# Nanobody substitutions against a WYL domain-containing protein

The target is a WYL domain-containing protein from Bacteroidota.

Target sequence: MSTTYTPVDQDIMEYLEAEKNSLSTRVFYFGTGTELKEIKGKVTDLERKNSYEYYLKFDSGNEVRIDRIISYNLKPGPAYDEYDAYGLQCLTCQAGYDF

Starting nanobody, numbered sequentially along the chain: QVQLQESGGGLVQPGGSLRLSCAASGRSFIIGRMSWFRQAPGKEREFVATADFLRDTTFYADSVQGRFTVSRDNAKNTVYLQMNSLKPEDTAVYYCAIGPLEVGRSPGPYWGQGTQVTVSS

Predicted starting complex, target first:
């Protein structure tokens, strides 16, 4: 598991920024390492930090680095495939299929 | 932590139908892949179906393709396996599995307890 920021497609960044129009957004994301974390709240901003990292900001003051977002309001985020790969690895082992 | 509970199994005649349910508790949303497996006495556990509900993709074992359908009720946090045109070879304990719900040092899948399906005259 890498903590290095991975650039996120512009289309996905637009979808994430549009969450500012939602009353509330539930986000699942990778915390430190591969810890599964959850936050629900009002998205207030998509903020660029450092030279190239973007964060989704909440009215609570909490923030989530967008490349680590697994899902937002049940839509796949930039890290969803990484998350799903852990499940597929174990499923492949148990099933004998290569998905 | 999440617990999975299968239900809906029973005895049914060949050609009949059953709908299995897999309910998750301990977490209000299912965001991962959900899968169904089955195990007949004396046989290895066999893959039945998998679904990624966020990307709306499904995959079925050849032996059940066209007869079984996976679906989800988001409001109830429940996944279903609709089994039609049942055959004696479908007789097994059916398990649902989800993973990963908590990614740490030992990622899933996490298994349910199983529900018995018996297809017999």
């Amino acid at each position: 598991m890498s903590t290095t920021y991975t650039p996120v497609d512009q289309d996905i960044m637009e979808y994430l920024e549009a969450e500012k129009n939602s009353l509330s957004t539930r986000v699942f994301y990778f915390g430190t390492g591969t810890e599964l974390k959850e936050i629900k709240g009002k998205v207030t901003d998509l903020e660029r930090k450092n030279s190239y990292e973007y964060y989704l900001k909440f009215d609570s003051g909490n923030e989530v680095r967008i490349d680590r977002i697994i899902s937002y309001n049940l839509k796949p985020g930039p890290a969803y495939d990484e998350y799903d790969a852990y499940g597929l690895q174990c499923l492949t082992c148990q099933a004998g299929y290569d998905f | 932590q999440v617990q999975l509970q299968e239900s809906g199994g029973g005895l049914v005649q060949p050609g009949g139908s059953l709908r299995l349910s897999c309910a998750a508790s301990g977490r209000s949303f299912i965001i991962g892949r959900m899968s169904w497996f089955r195990q007949a006495p004396g046989k290895e556990r066999e893959f039945v179906a998998t679904a990624d509900f966020l990307r709306d993709t499904t995959f079925y074992a050849d032996s059940v393709q066209g007869r079984f359908t996976v679906s989800r009720d988001n409001a109830k946090n429940t996944v279903y396996l609709q089994m039609n045109s049942l055959k004696p070879e479908d007789t097994a304990v059916y398990y649902c599995a989800i993973g990963p719900l908590e990614v740490g040092r030992s990622p899933g899948p996490y298994w349910g307890q199983g529900t018995q399906v018996t297809v017999s005259s």

All structures and binding effects here are computed estimates that only experiments could confirm.

1. What does R27V/L54I/R55P do to the starting nanobody, our first reference? Its Arg27 has no steady contact, Leu54 rests on target Leu74, Pro76 and Tyr80, and Arg55 lies against Pro76 and Tyr80 while forming a salt bridge with Asp81. The trial is predicted to impair binding. The pose shifts, and although Ile54 adds target Lys75, Pro55 reaches only Leu74. Losing arginine's charge pairing and packing is a plausible cause.

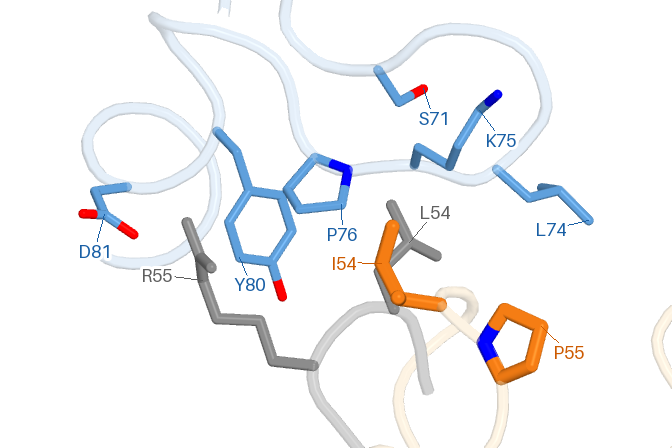
L54I/R55P near target Leu74, Pro76, Tyr80 and Asp81, with old side chains gray, new ones orange and target residues blue. Dashes in these pictures mark polar contacts in a single prediction; the discussion ignores those that don't recur across predictions.

2. How does I30L/R33I/M34S fare? In CDR1, Ile30 grazes target Leu74, Arg33 pairs with Asp84 and leans on Leu88, and Met34 makes no lasting contact. Binding is predicted to suffer. In a shifted pose, Ile33 meets target Tyr83, Asp84 and Leu88 but cannot balance the aspartate's charge. Binder Arg55 picks up that pairing, apparently without making up for the combined changes.

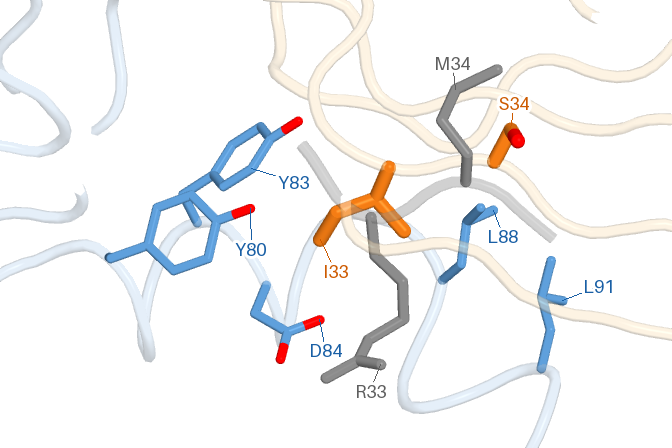
R33I/M34S near target Tyr83, Asp84 and Leu88.

3. What follows from F29Q/G32F/R33E? Binder Phe29 has no regular partner, Gly32 brushes target Tyr80, and Arg33 bridges to Asp84. This is predicted to impair binding severely, and no reliable pose emerges. Glu33 would face a like charge and Phe32 might crowd the surface, though neither effect is isolated.

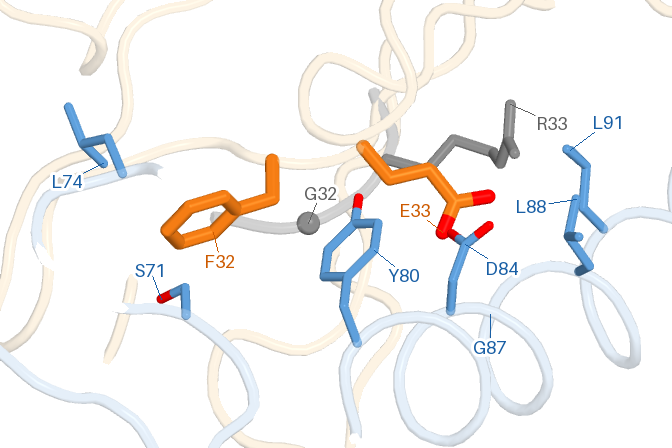
G32F/R33E laid onto the reference pose near target Tyr80, Asp84 and Leu88.

4. What happens with P100I? Pro100, in CDR3, sits against target Tyr83 and Tyr86 and hydrogen-bonds to Tyr83 through its backbone. The substitution is predicted to improve binding, and this design becomes the reference. Ile100 keeps the hydrogen bond but gives up the packing, while a shift in pose brings binder Ile30 onto target Leu74, Phe47 onto Thr92 and Phe59 onto Tyr97. Removing proline's backbone constraint may let the loop settle more favorably.

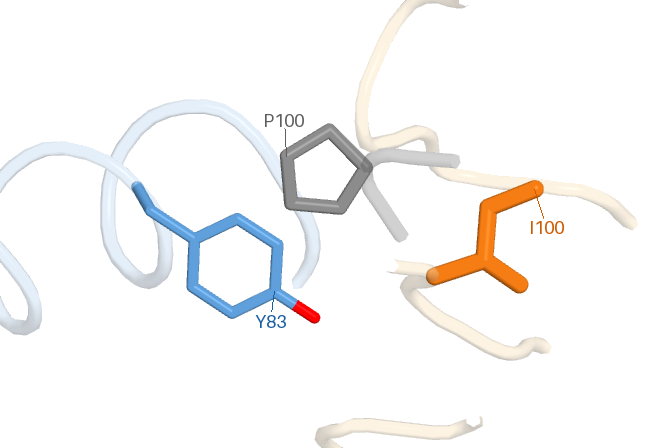
P100I beside target Tyr83, with the old binder laid onto the new pose.

5. What is the effect of L54D/L101S/G108S? Binder Leu54 covers target Leu74 and Tyr80, Leu101 nestles against Phe28, Leu36 and Tyr83, and Gly108 skims Tyr86 and Gly87. A large loss of binding is predicted, with no trustworthy pose. Replacing both leucines with small polar residues probably leaves these hydrophobic patches poorly covered.

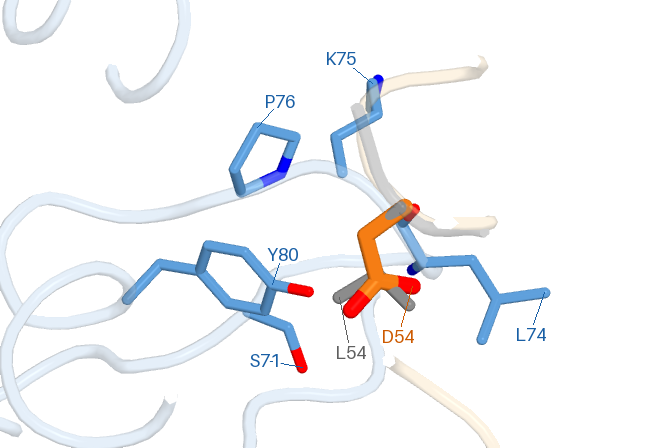
L54D laid onto the reference pose near target Leu74, Pro76 and Tyr80.

6. How does D52R compare with the reference? Asp52, in CDR2, contacts and hydrogen-bonds to target Tyr80 but lies near the like-charged Asp84. The change is predicted to impair binding. Arg52 forms salt bridges with target Asp81 and Asp84, yet it leaves Tyr80 and the pose moves. A close fit to the tyrosine seems to matter more here than complementary charge.

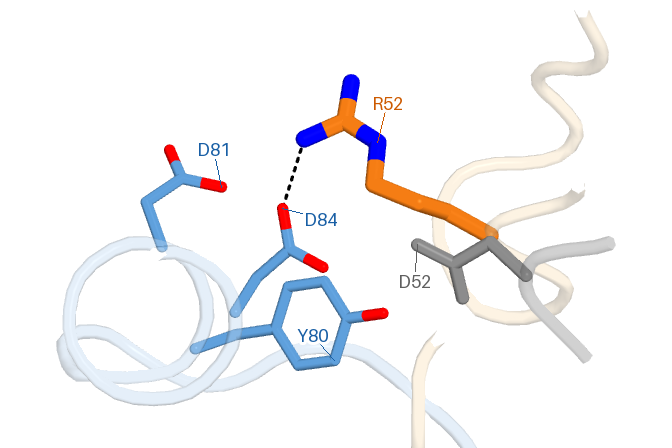
D52R near target Tyr80, Asp81 and Asp84.

7. What does L54I do by itself? Binder Leu54 currently touches target Leu74 and Tyr80. Predicted binding is essentially unchanged, so the reference stays. Ile54 also reaches target Lys75 and Pro76, but the two similarly sized hydrophobic side chains appear to serve about equally well.

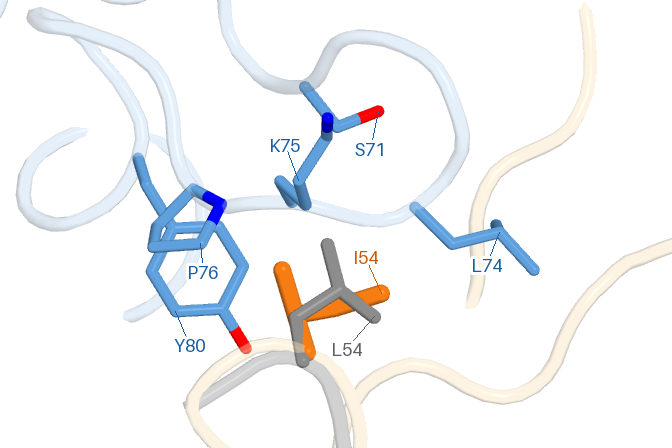
L54I against target Leu74, Lys75, Pro76 and Tyr80.

8. What comes of G32T/L54I/P109V? Binder Gly32 only grazes target Tyr80 and Tyr83, Leu54 rests on Leu74 and Tyr80, and Pro109 meets Leu88 and Leu91. Together these are predicted to improve binding, and all are carried into the new reference. Thr32 lies against both tyrosines and hydrogen-bonds to Tyr83, while Val109 sits on target Gly87 and Leu91. Binder Leu101 gains target Ile70 and a backbone hydrogen bond to Tyr83. Since L54I was neutral alone, the benefit probably involves the other substitutions, with threonine plausibly filling space that glycine left empty.

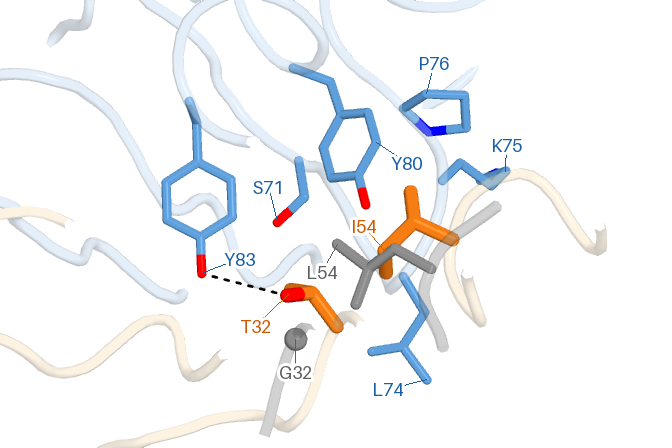
G32T/L54I near target Leu74, Pro76, Tyr80 and Tyr83.

9. Where does D52L/R55F/V109L lead? Binder Asp52 hydrogen-bonds to target Tyr80, Arg55 pairs with Asp81, and Val109 touches Gly87 and Leu91. The set is predicted to impair binding sharply, and its placement is uncertain. Leucine and phenylalanine cannot supply those polar interactions, and would likely be poor neighbors for the target's aspartates.

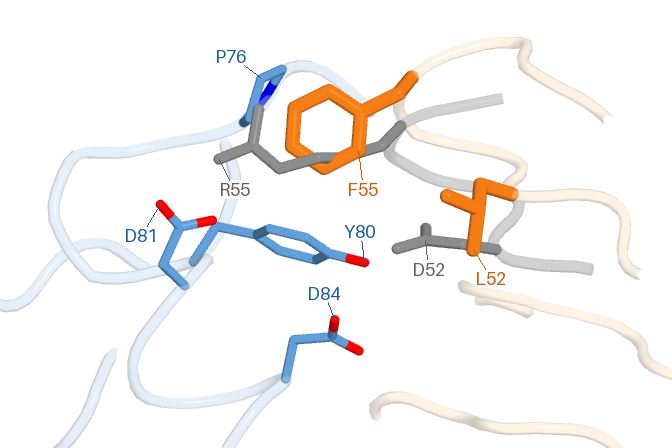
D52L/R55F near target Pro76, Tyr80, Asp81 and Asp84.

10. What about D52H/L101I/V103F? Binder Asp52 bonds to target Tyr80, Leu101 fits among Phe28, Leu36, Ile70 and Tyr83, and Val103 touches Glu38. Here the prediction is much weaker binding. His52 redirects its hydrogen bond to target Asp84, Ile101 moves to Phe30, Tyr83 and Tyr86, and Phe103 spreads over Leu36, Lys37 and Glu38. Binder Thr32 also loses its bond to Tyr83. The new shapes may unseat CDR3, but no single substitution can be blamed.

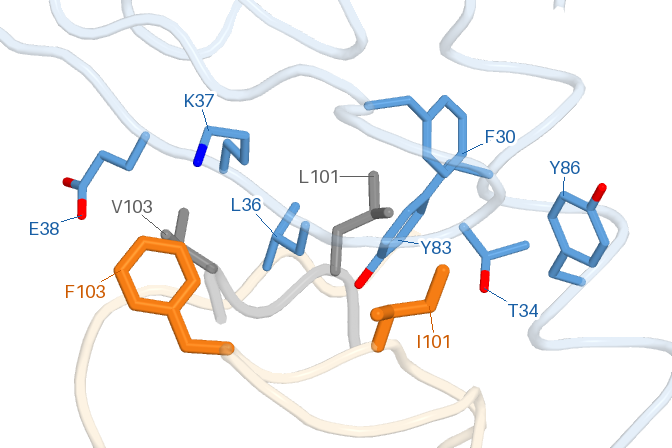
L101I/V103F near target Phe30, Leu36, Glu38 and Tyr83, with the old binder laid onto the new pose.

11. How does M34A/D52N/G99S turn out? Binder Met34 lacks a steady contact, Asp52 bonds to target Tyr80 while sitting near Asp84, and Gly99 brushes Tyr83. The trial is predicted to improve binding, making it the reference. Asn52 preserves the packing and hydrogen bond with Tyr80 without carrying a negative charge. Relief of repulsion is a likely explanation, although Ala34 and Ser99, which add no contacts, could help by shaping the loops.

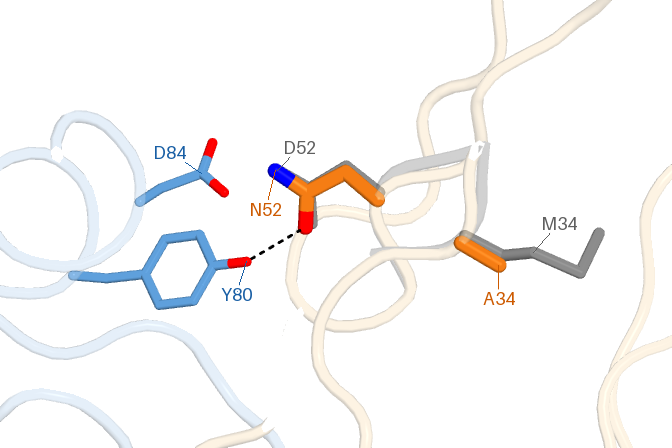
M34A/D52N with target Tyr80 and Asp84.

12. What results from I30N/A97T/V103T? Binder Ile30 lies on target Phe28 and Leu74, Ala97 just reaches Leu91, and Val103 touches Phe28, Lys37 and Glu38. Binding is predicted to stay about level, and the reference is retained. Thr103 hydrogen-bonds to Glu38 and Thr97 presses on Leu91, but Asn30 and Thr103 leave Phe28, and binder Leu101 loses Ile70 and its bond to Tyr83. The gains and losses may cancel.

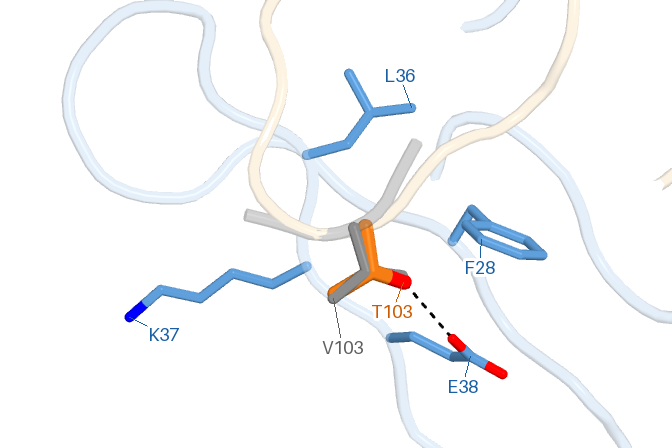
V103T near target Phe28, Lys37 and Glu38.

13. What does R33N/I54F/I100V bring? Binder Arg33 engages target Asp84 and Leu88, Ile54 covers Leu74 through Pro76 and Tyr80, and Ile100 bonds through its backbone to Tyr83. The combination is predicted to impair binding. Phe54 adds target Ser71 and Val100 keeps the backbone bond, but Asn33 offers Asp84 only a neutral hydrogen bond and misses Leu88. Arginine's charge and reach may be what is lacking.

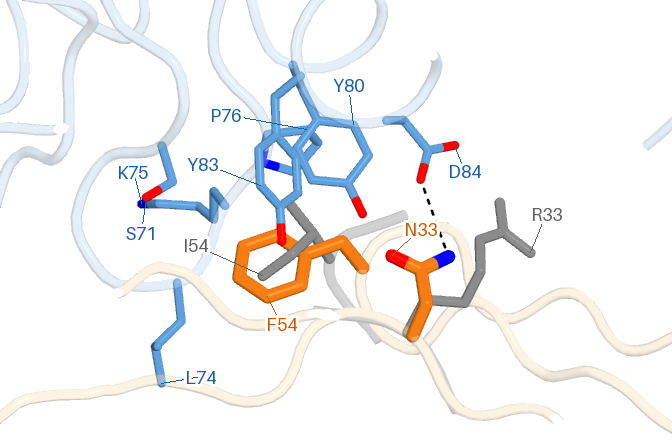
R33N/I54F near target Ser71, Leu74, Tyr80 and Asp84.

14. How does the interface respond to T50M/L101M/R105F? Binder Thr50 touches target Phe99, Leu101 occupies the patch around Phe28 and Ile70, and Arg105 makes a backbone-to-backbone hydrogen bond with Leu36. Weaker binding is predicted. Every replacement keeps its predecessor's partners, and only the packing of binder Thr32 on target Tyr80 disappears, so the contacts do little to explain the result.

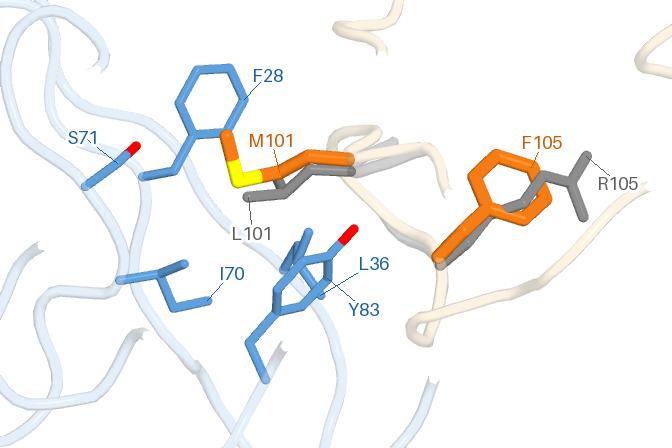
L101M/R105F near target Phe28, Leu36, Ile70 and Tyr83.

15. What does N52R do? Binder Asn52 rests against target Tyr80 and hydrogen-bonds to it. This substitution is predicted to impair binding greatly. Arg52 pairs with target Asp84 but again abandons Tyr80, while binder Thr32 comes off Tyr80 and Ile100 loses its bond to Tyr83. As in trial 6, arginine seems too long for the site.

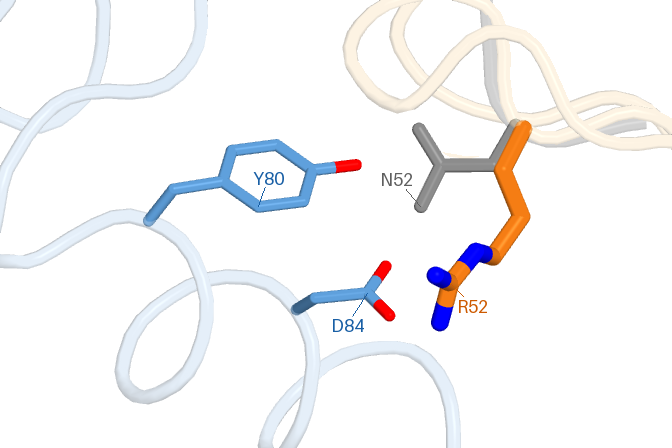
N52R near target Tyr80 and Asp84.

16. How does T32Y/R55I/P107L perform? Binder Thr32 hydrogen-bonds to target Tyr83, Arg55 bridges to Asp81, and Pro107 tucks against Thr34, Leu36, Tyr83 and Tyr86. Predicted binding falls steeply. Tyr32 and Ile55 keep the packing but lose those polar links, and Leu107 slides to target Tyr86, Gly87 and Cys90. Hydrophobic contact alone appears not to replace what is lost.

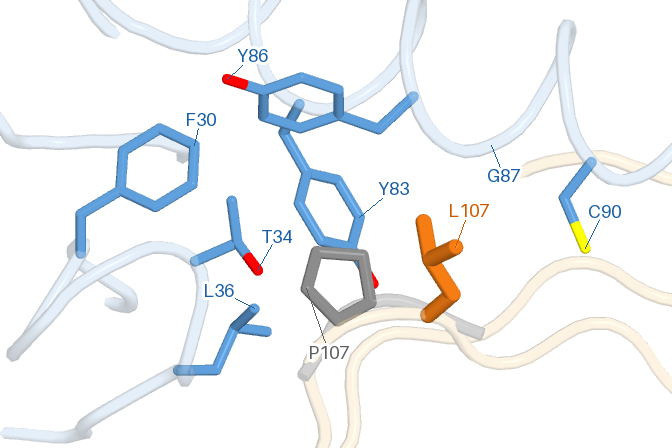
P107L near target Thr34, Leu36, Tyr86 and Cys90.

17. What happens with I100V/R105K/S106P? The backbones of binder Ile100 and Arg105 hydrogen-bond to target Tyr83 and Leu36 respectively, and Ser106 bonds to Thr34. These changes are predicted to impair binding heavily. The nanobody adopts a different pose without those bonds, and Pro106 lands on target Phe28 and Leu36. Val100 kept its bond in trial 13 and Phe105 did so in trial 14, which suggests, without proving it, that proline distorts the loop.

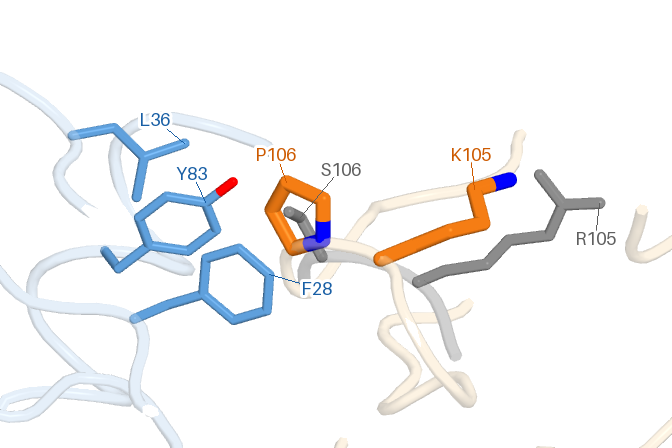
R105K/S106P near target Phe28, Leu36 and Tyr83, with the old binder laid onto the new pose.

18. What is the outcome of L101F/R105P/S106G? Binder Leu101 contacts target Phe28, Leu36, Ile70 and Tyr83, while Arg105 and Ser106 hydrogen-bond to Leu36 and Thr34 respectively. The trial is predicted to impair binding. Phe101 extends to target Ser71 and Tyr80, but binder Thr32 loses both target tyrosines, perhaps crowded out by the ring. The bonds at 105 and 106 also vanish, consistent with proline lacking a backbone NH and glycine a hydroxyl.

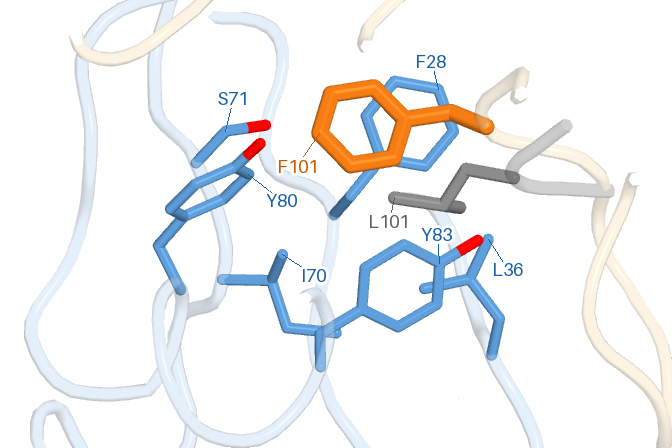
L101F among target Phe28, Leu36, Ile70, Tyr80 and Tyr83.

The best design overall comes from trial 11 and carries G32T/M34A/D52N/L54I/G99S/P100I/P109V. It has a confidently modelled interface and is predicted to bind far better than the starting nanobody.

Final sequence: QVQLQESGGGLVQPGGSLRLSCAASGRSFIITRASWFRQAPGKEREFVATANFIRDTTFYADSVQGRFTVSRDNAKNTVYLQMNSLKPEDTAVYYCAISILEVGRSPGVYWGQGTQVTVSS

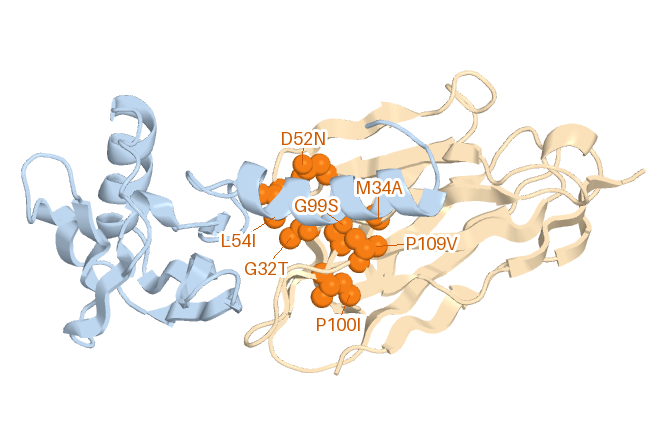
The final complex, with the target pale blue, the binder pale orange and side chains that differ from the start as orange spheres.

The predictions favor a binder that fits closely around target Tyr80 and Tyr83. Compact polar side chains suit binder positions 32 and 52, where threonine and asparagine both pack and hydrogen-bond. Arginines at 33 and 55 pair with target Asp84 and Asp81, and every trial replacing either fared worse, although always alongside other changes.

Around this center, the favored residues are hydrophobic and moderate in size: leucine or isoleucine at 54 for the target's Leu74–Pro76 loop, leucine at 101 for Phe28, Leu36 and Ile70, and valine at 109 for Gly87, Cys90 and Leu91. Framework Phe37, Phe47 and Trp111 cover the target's C-terminal stretch from Leu91 to Phe99. In CDR3, isoleucine is preferred to proline at 100. The best design also keeps backbone bonds from 104 and 105 to target Leu36, Ser106 bonded to Thr34, and Pro107 against Tyr83 and Tyr86.

The clearest thing to avoid is arginine at 52, despite the salt bridges it offers. Less certainly, since they were tried only in combinations, the predictions disfavor aromatic bulk at 32, an acid at 33, polar replacements at 54 and 101, and proline at 105 or 106.